Target, the UPF0235 protein EHM23_08260 from an Acidobacteriota bacterium: MIDEIKITTQGEYSCLQVHLQPRASRNEISGVVEQGLKIRLTAPPVDDRANRQLVDFLAETLDLPRRDVVLLHGQKSRSKTVGFKSIDRDELARRLHNILYN

Starting nanobody, numbered sequentially along the chain: EVQLVESGGGLVQPGGSLRLSCTTSTSNYRILLMGWYRQAPGKQRELVASIDDGGRPDYADSMKGRFTISRDNARNTVFLEMNNLTTEDTAVYYCNALIQISDDYFSLYWGQGTQVTVSS

Computed backbone of the complex, before any changes:
Amino acid sequence: MIDEIKITTQGEYSCLQVHLQPRASRNEISGVVEQGLKIRLTAPPVDDRANRQLVDFLAETLDLPRRDVVLLHGQKSRSKTVGFKSIDRDELARRLHNILYN
Amino acid sequence: EVQLVESGGGLVQPGGSLRLSCTTSTSNYRILLMGWYRQAPGKQRELVASIDDGGRPDYADSMKGRFTISRDNARNTVFLEMNNLTTEDTAVYYCNALIQISDDYFSLYWGQGTQVTVSS
Repeated sequence: MIDEIKITTQGEYSCLQVHLQPRASRNEISGVVEQGLKIRLTAPPVDDRANRQLVDFLAETLDLPRRDVVLLHGQKSRSKTVGFKSIDRDELARRLHNILYN
Repeated sequence: EVQLVESGGGLVQPGGSLRLSCTTSTSNYRILLMGWYRQAPGKQRELVASIDDGGRPDYADSMKGRFTISRDNARNTVFLEMNNLTTEDTAVYYCNALIQISDDYFSLYWGQGTQVTVSS
């Protein structure tokens, strides 16, 4: 079986897709779906709390400054595009691999 | 198509040593990370060691000092040298590789696993 993630570059950002799952008892990256991350969050779906929680969670999990994680698209959708500054695609891929499989 | 081929597993007595190897079938892609994982019966798969394309290793805390990971980039091969083996090391050992298969796509490939059995 092959897990495959699409990570693009958009200006200064390394970018990937996130697919939110709203029934979570805790925040977690639970896998790969449609070449993006499947993420479970505790906040109500598709509002400002969910967006802030997502950005905070990803910054903490990937060990990045909060200001380096930006929600670029999908503020009102379960499918979102997140941008990451100060980390290139290779390093982002390595960190995601470690989170998913270590 | 990318394939990982593992070798070097087998039966060994406690205190013994084994060297595992894993070769990627293609040289056309950038291999960002190669690693060894293991799964004992009834347990979850766990990291043993990984090594990036610059040769920087990372070891699980429980493996420190007994296991050494190394990588031959020219042959797309990763090695795991295992010393002072105990029955706790009995598991199927899997190789994996994180590969940039195109400009935007990063894919993880797994080998089929090789059995290591430590028994008197």

All structures and binding effects described here are computed predictions, not measurements.

## Trial 1: position 58

Will D58R, in CDR2, let the binder engage the target more strongly?

Result: Yes, stronger binding is predicted. The aspartate has no steady target contact, whereas arginine packs against target N98 and hydrogen-bonds to both N98 and N102. Its length and hydrogen-bond donors probably suit these two amides. D58R joins the running best.

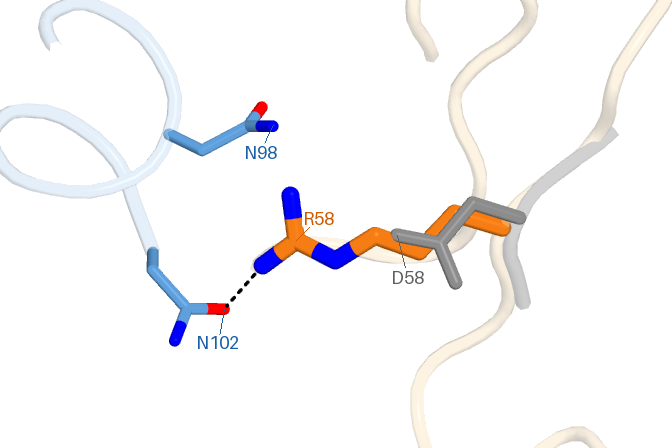
D58R beside target N98 and N102, with the old side chain gray, the new one orange and target residues blue. Only one of the repeated predictions is pictured each time, with dashes for its possible hydrogen bonds; only those that persist from model to model count as bonds in the text.

## Trial 2: positions 30 and 58

Claim: the R30K/R58Y variant and the running best are predicted to bind about equally. True or false?

Result: False; the variant is predicted to bind worse. In CDR1, lysine preserves the salt bridge from R30 to target D90, but tyrosine at 58 loses the bonds to target N98 and N102. That loss is the likelier cause, though the mutations are not separated. Neither is kept.

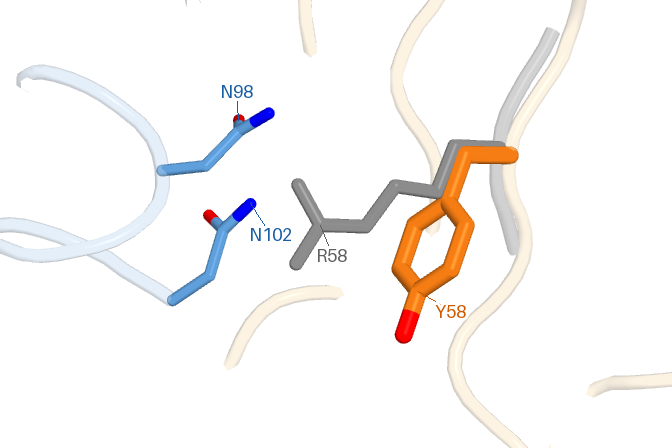
R58Y with target N98 and N102.

## Trial 3: positions 53 and 58

Does D53G/R58K increase predicted binding, decrease it or leave it unchanged?

Result: It decreases. Glycine removes the salt bridge from CDR2 residue D53 to target R94. Lysine at 58 retains arginine's charge but only grazes target N102, suggesting that charge alone cannot supply the hydrogen bonds. Either loss could matter, and both mutations are dropped.

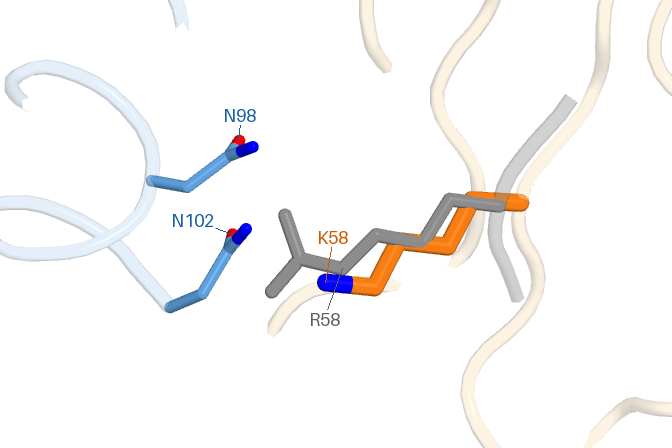
R58K with target N98 and N102.

## Trial 4: position 32

Could L32V, in CDR1, weaken the interaction?

Result: Yes, a large weakening is predicted. Like leucine, valine packs against target D90, and it also touches R94, so its own contacts do not explain the drop. The shorter side chain may shift the fit: binder D53 approaches the like-charged target D90, and binder R58 loses target N98. Leucine stays.

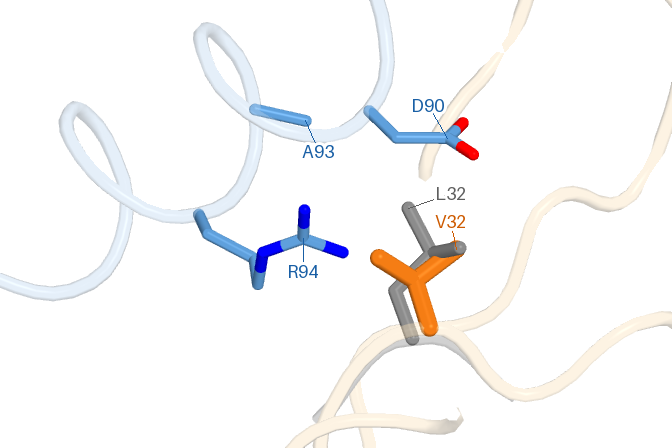
L32V with target D90, A93 and R94.

## Trial 5: positions 58 and 109

Will R58Y/Y109F make the binder hold the target more tightly?

Result: No, the predicted hold is weaker. In CDR3, phenylalanine at 109 rests on target I2 just as tyrosine does. Tyrosine at 58 again forfeits target N98 and N102, which points to the loss of arginine as the cause. The running best stands.

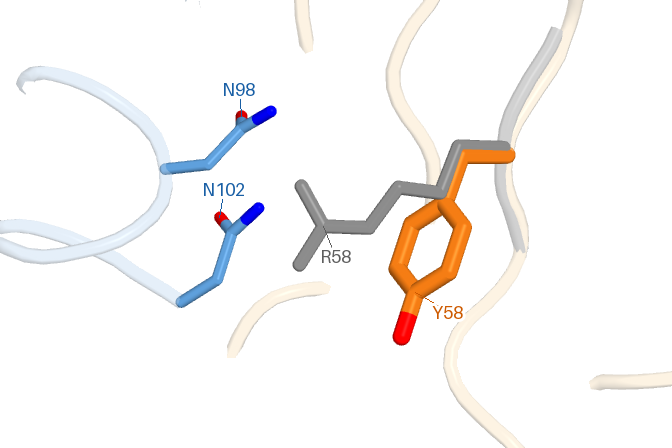
R58Y beside target N98 and N102.

## Trial 6: position 104

Claim: D104Y, in CDR3, leaves predicted binding about the same. True or false?

Result: False; predicted binding is worse. Tyrosine maintains the packing on target K6 and T8 and the backbone hydrogen bond with I7. What disappears is aspartate's salt bridge to target R89, so the negative charge appears to matter. D104 stays.

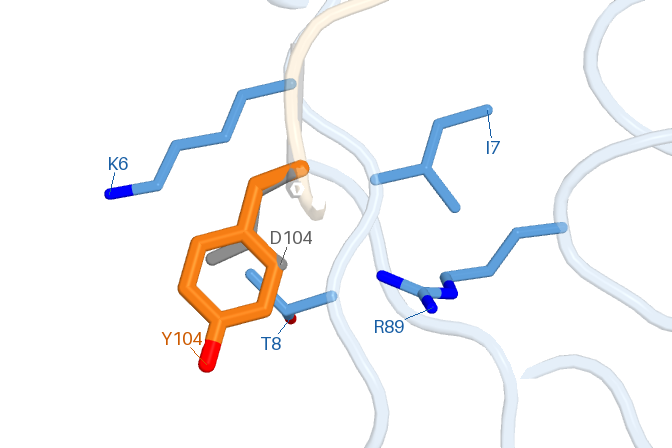
D104Y with target K6, I7, T8 and R89.

## Trial 7: position 30

Is predicted binding increased, decreased or unchanged by R30Y?

Result: Decreased, by a large margin. Arginine's salt bridge to target D90 vanishes, and the neutral ring finds no lasting contact. Binder D103 also loses its salt bridge to target R89, and binder R58 its bond to target N102, suggesting a wider disturbance. The mutation is discarded.

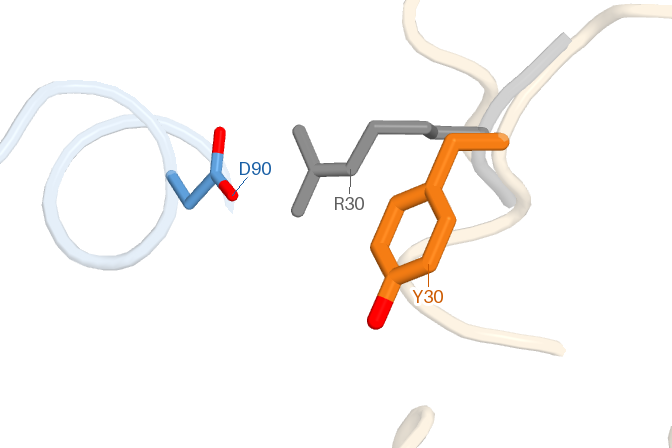
R30Y with target D90.

## Trial 8: position 30

Could R30Q weaken the interaction?

Result: Yes, weaker binding is expected, though the drop is smaller than with tyrosine. Glutamine is polar but uncharged and only brushes target D90, and the salt bridge from binder D103 to target R89 again goes. Both substitutions suggest that position 30 needs a positive charge. R30 stays.

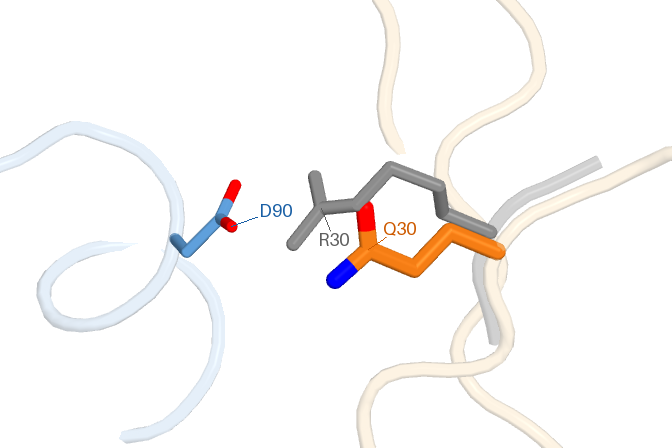
R30Q with target D90.

## Trial 9: positions 106 and 107

Will F106Y/S107R, in CDR3, strengthen binding?

Result: Yes, in the prediction. Tyrosine keeps phenylalanine's packing on target I7, R89 and A93 and its backbone bond with I5, while adding a hydrogen bond to D90. At 107, serine's hydrogen bond to target E4 becomes a salt bridge. This trial alone cannot divide the credit. Both mutations enter the running best.

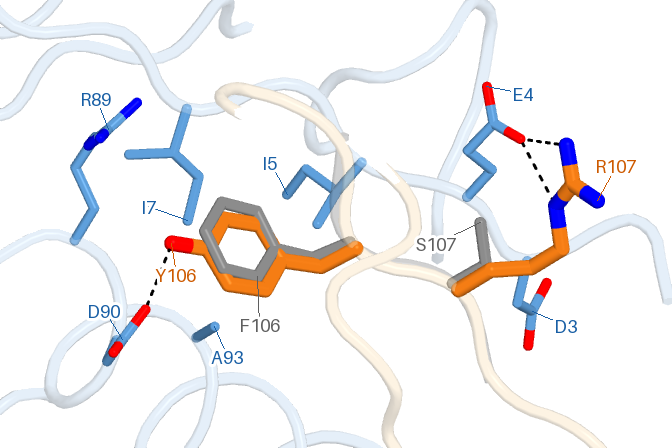
F106Y/S107R with target D3, E4, I5, I7, R89, D90 and A93.

## Trial 10: positions 104 and 106

Claim: the D104F/Y106T variant should bind about as well as the running best. True or false?

Result: False; it is predicted to bind far worse. Phenylalanine at 104 gives up the salt bridge to target R89. Threonine at 106 keeps the backbone bond with target I5 but loses all the ring's contacts with I7, R89, D90 and A93. Both losses probably contribute, and neither mutation is kept.

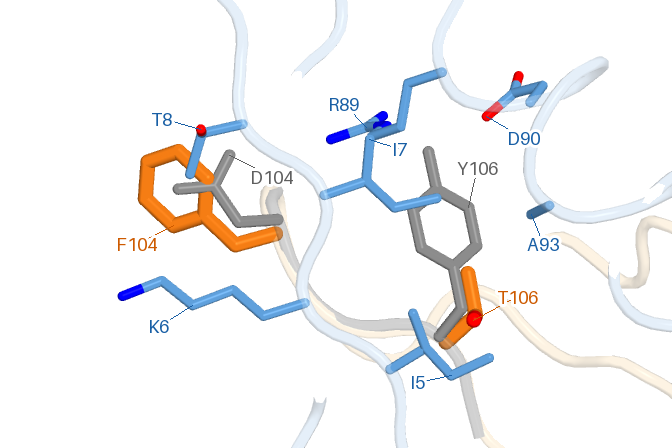
D104F/Y106T with target I5, K6, I7, T8, R89, D90 and A93.

## Trial 11: positions 33 and 109

Would you class predicted binding with L33Q/Y109W as increased, decreased or unchanged?

Result: Essentially unchanged. In CDR1, position 33 trades packing on target H97 for a hydrogen bond to N98, perhaps an even exchange. Tyrosine at 109 has no steady contact in the running best, and tryptophan merely skims target I2. Neither mutation is adopted.

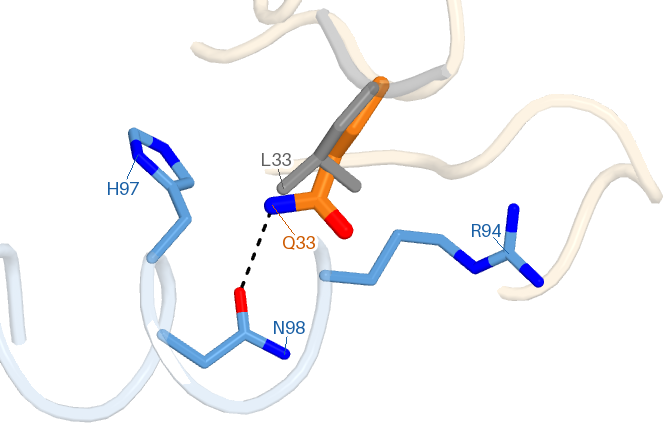
L33Q with target R94, H97 and N98.

## Trial 12: positions 52 and 109

Could D52A/Y109F weaken the interaction?

Result: Unlikely; predicted binding stays similar. At CDR2 position 52, aspartate and alanine both make only glancing contact with target R94, and neither ring at 109 holds a steady contact. These side chains seem to contribute little here. The running best stands.

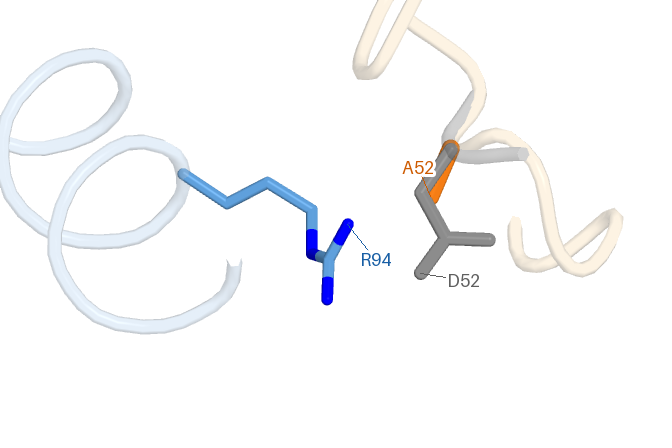
D52A with target R94.

## Trial 13: position 106

Will Y106L let the binder engage the target more strongly?

Result: No, predicted binding is far weaker. Leucine packs on target I5, I7 and A93 but lacks the ring's contacts with R89 and D90. Binder D104 also loses its salt bridge to target R89. Hydrophobicity alone seems insufficient here, and tyrosine stays.

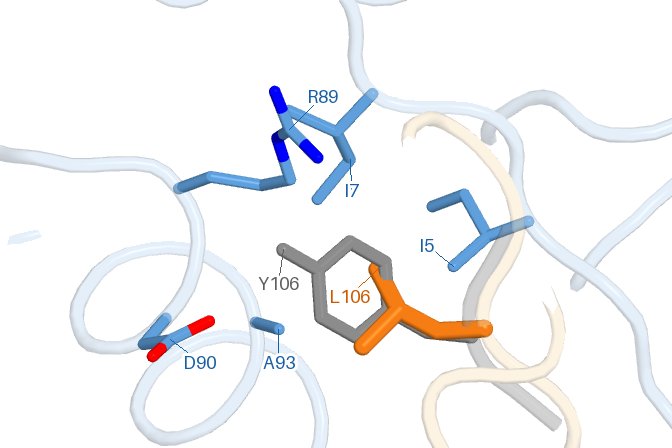
Y106L with target I5, I7, R89, D90 and A93.

## Trial 14: position 106

Claim: Y106V makes little difference to predicted binding. True or false?

Result: False; the variant is predicted to bind far worse. The backbone bond with target I5 survives, but valine packs only on A93. It is probably too small to span the space between the target's strand and helix. The mutation is dropped.

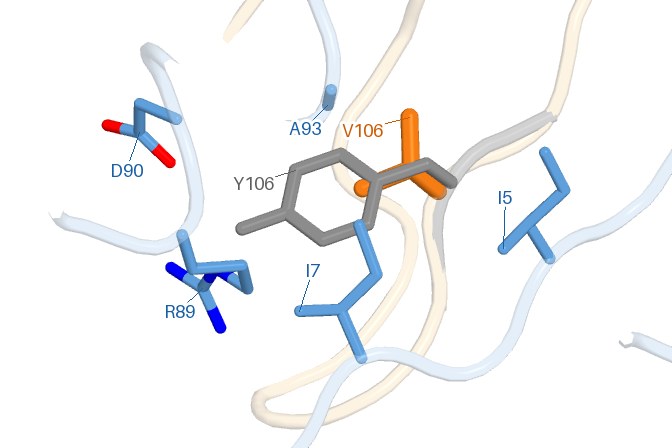
Y106V with target I5, I7, R89, D90 and A93.

## Trial 15: position 106

Does Y106F raise predicted binding, lower it or leave it unchanged?

Result: It is about unchanged. Phenylalanine loses contact with target D90 but still packs on I7, R89 and A93. The ring therefore seems to matter more than the hydroxyl, and S107R probably accounts for most of the gain in trial 9. The running best retains tyrosine.

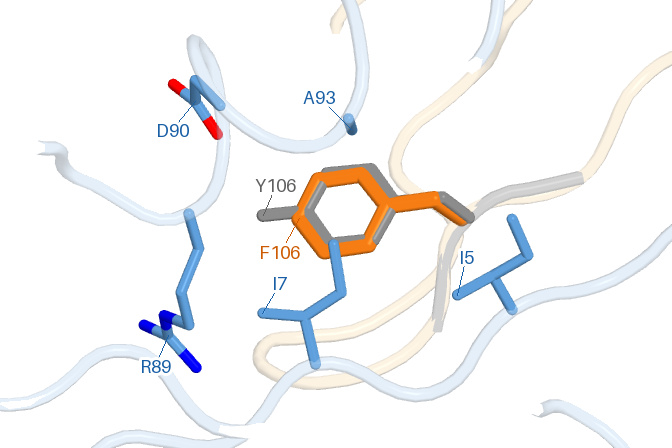
Y106F with target I5, I7, R89, D90 and A93.

## Trial 16: position 106

Could Y106K weaken the interaction?

Result: Yes, predicted binding is far worse. The variant cannot be placed reliably on the target, so its contacts are unknown. Replacing the ring with a positive charge near target I7 and R89 plausibly costs packing and adds repulsion. Tyrosine stays.

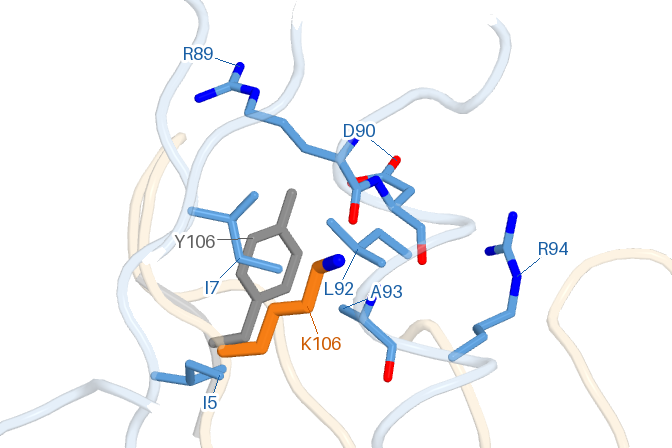
Y106K laid onto the earlier design's pose, with target I5, I7, R89, D90, L92, A93 and R94.

## Trial 17: positions 101 and 106

Will I101L/Y106N, in CDR3, give a tighter complex?

Result: No, a far weaker one is predicted, and again no dependable binding arrangement emerges. Binder I101 only grazes target E4 in the running best, so replacing the ring at 106 with small, polar asparagine is the likelier cause, although it is not tested alone. Both mutations are discarded.

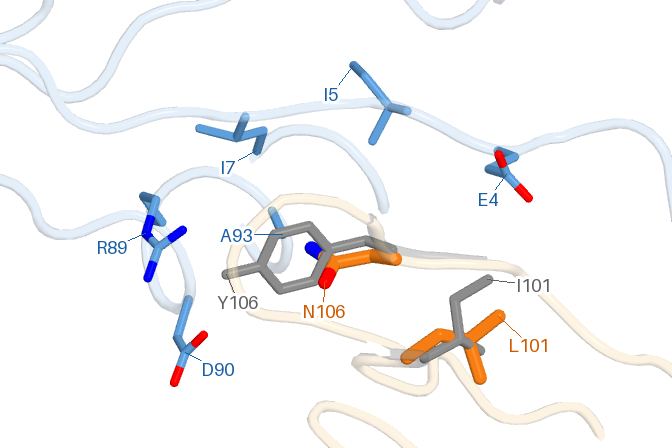
I101L/Y106N laid onto the earlier design's pose, with target E4, I5, I7, R89, D90 and A93.

## Trial 18: positions 54 and 105

Claim: the G54L/Y105I variant and the running best are predicted to bind about equally. True or false?

Result: False; the variant is predicted to bind better. In CDR2, leucine packs against target R94 where glycine has no steady contact, and binder D52 now packs there too. In CDR3, isoleucine keeps tyrosine's contacts with target E4 and K6 but loses Q35. The added packing may help, as may isoleucine's preference for strands, but neither is isolated. Both mutations are kept.

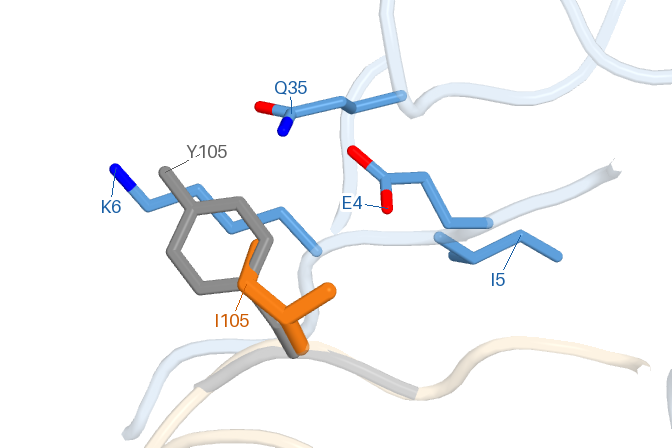
Y105I with target E4, I5, K6 and Q35.

## What does this target want from a binder?

The best design overall carries G54L/D58R/Y105I/F106Y/S107R. It has a confidently modelled interface and is predicted to bind far better than the starting nanobody.

Final sequence: EVQLVESGGGLVQPGGSLRLSCTTSTSNYRILLMGWYRQAPGKQRELVASIDDLGRPRYADSMKGRFTISRDNARNTVFLEMNNLTTEDTAVYYCNALIQISDDIYRLYWGQGTQVTVSS

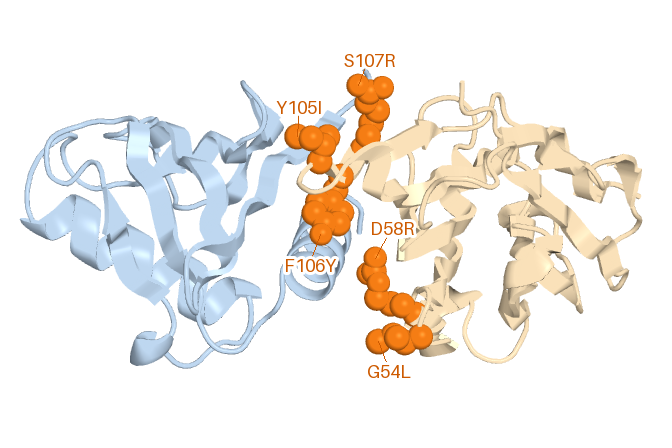
The final complex, with the target pale blue, the binder pale orange and side chains that differ from the start as orange spheres.

The predictions favor a CDR3 that pairs with the target's strand, through backbone bonds from binder positions 104, 106 and 108 to target I7, I5 and D3. Position 106 needs an aromatic ring, tyrosine or phenylalanine, packed against target I7, R89 and A93. On either side, the favored residues are aspartate at 104 for target R89 and arginine at 107 for target E4.

Along the target's helix, the predictions favor arginine at 30 and leucine at 32 against target D90, and arginine at 58 reaching target N98 and the loop beyond. Binder D53 and L54 meet target R94, and I105 lies on the target's strand, though none of these is tested alone. Positions 33, 52 and 109 appear more tolerant.

The changes to avoid, by these predictions, are a non-aromatic residue at 106, shortening L32 to valine, and removing the charge at 30 or 104 or the arginine at 58.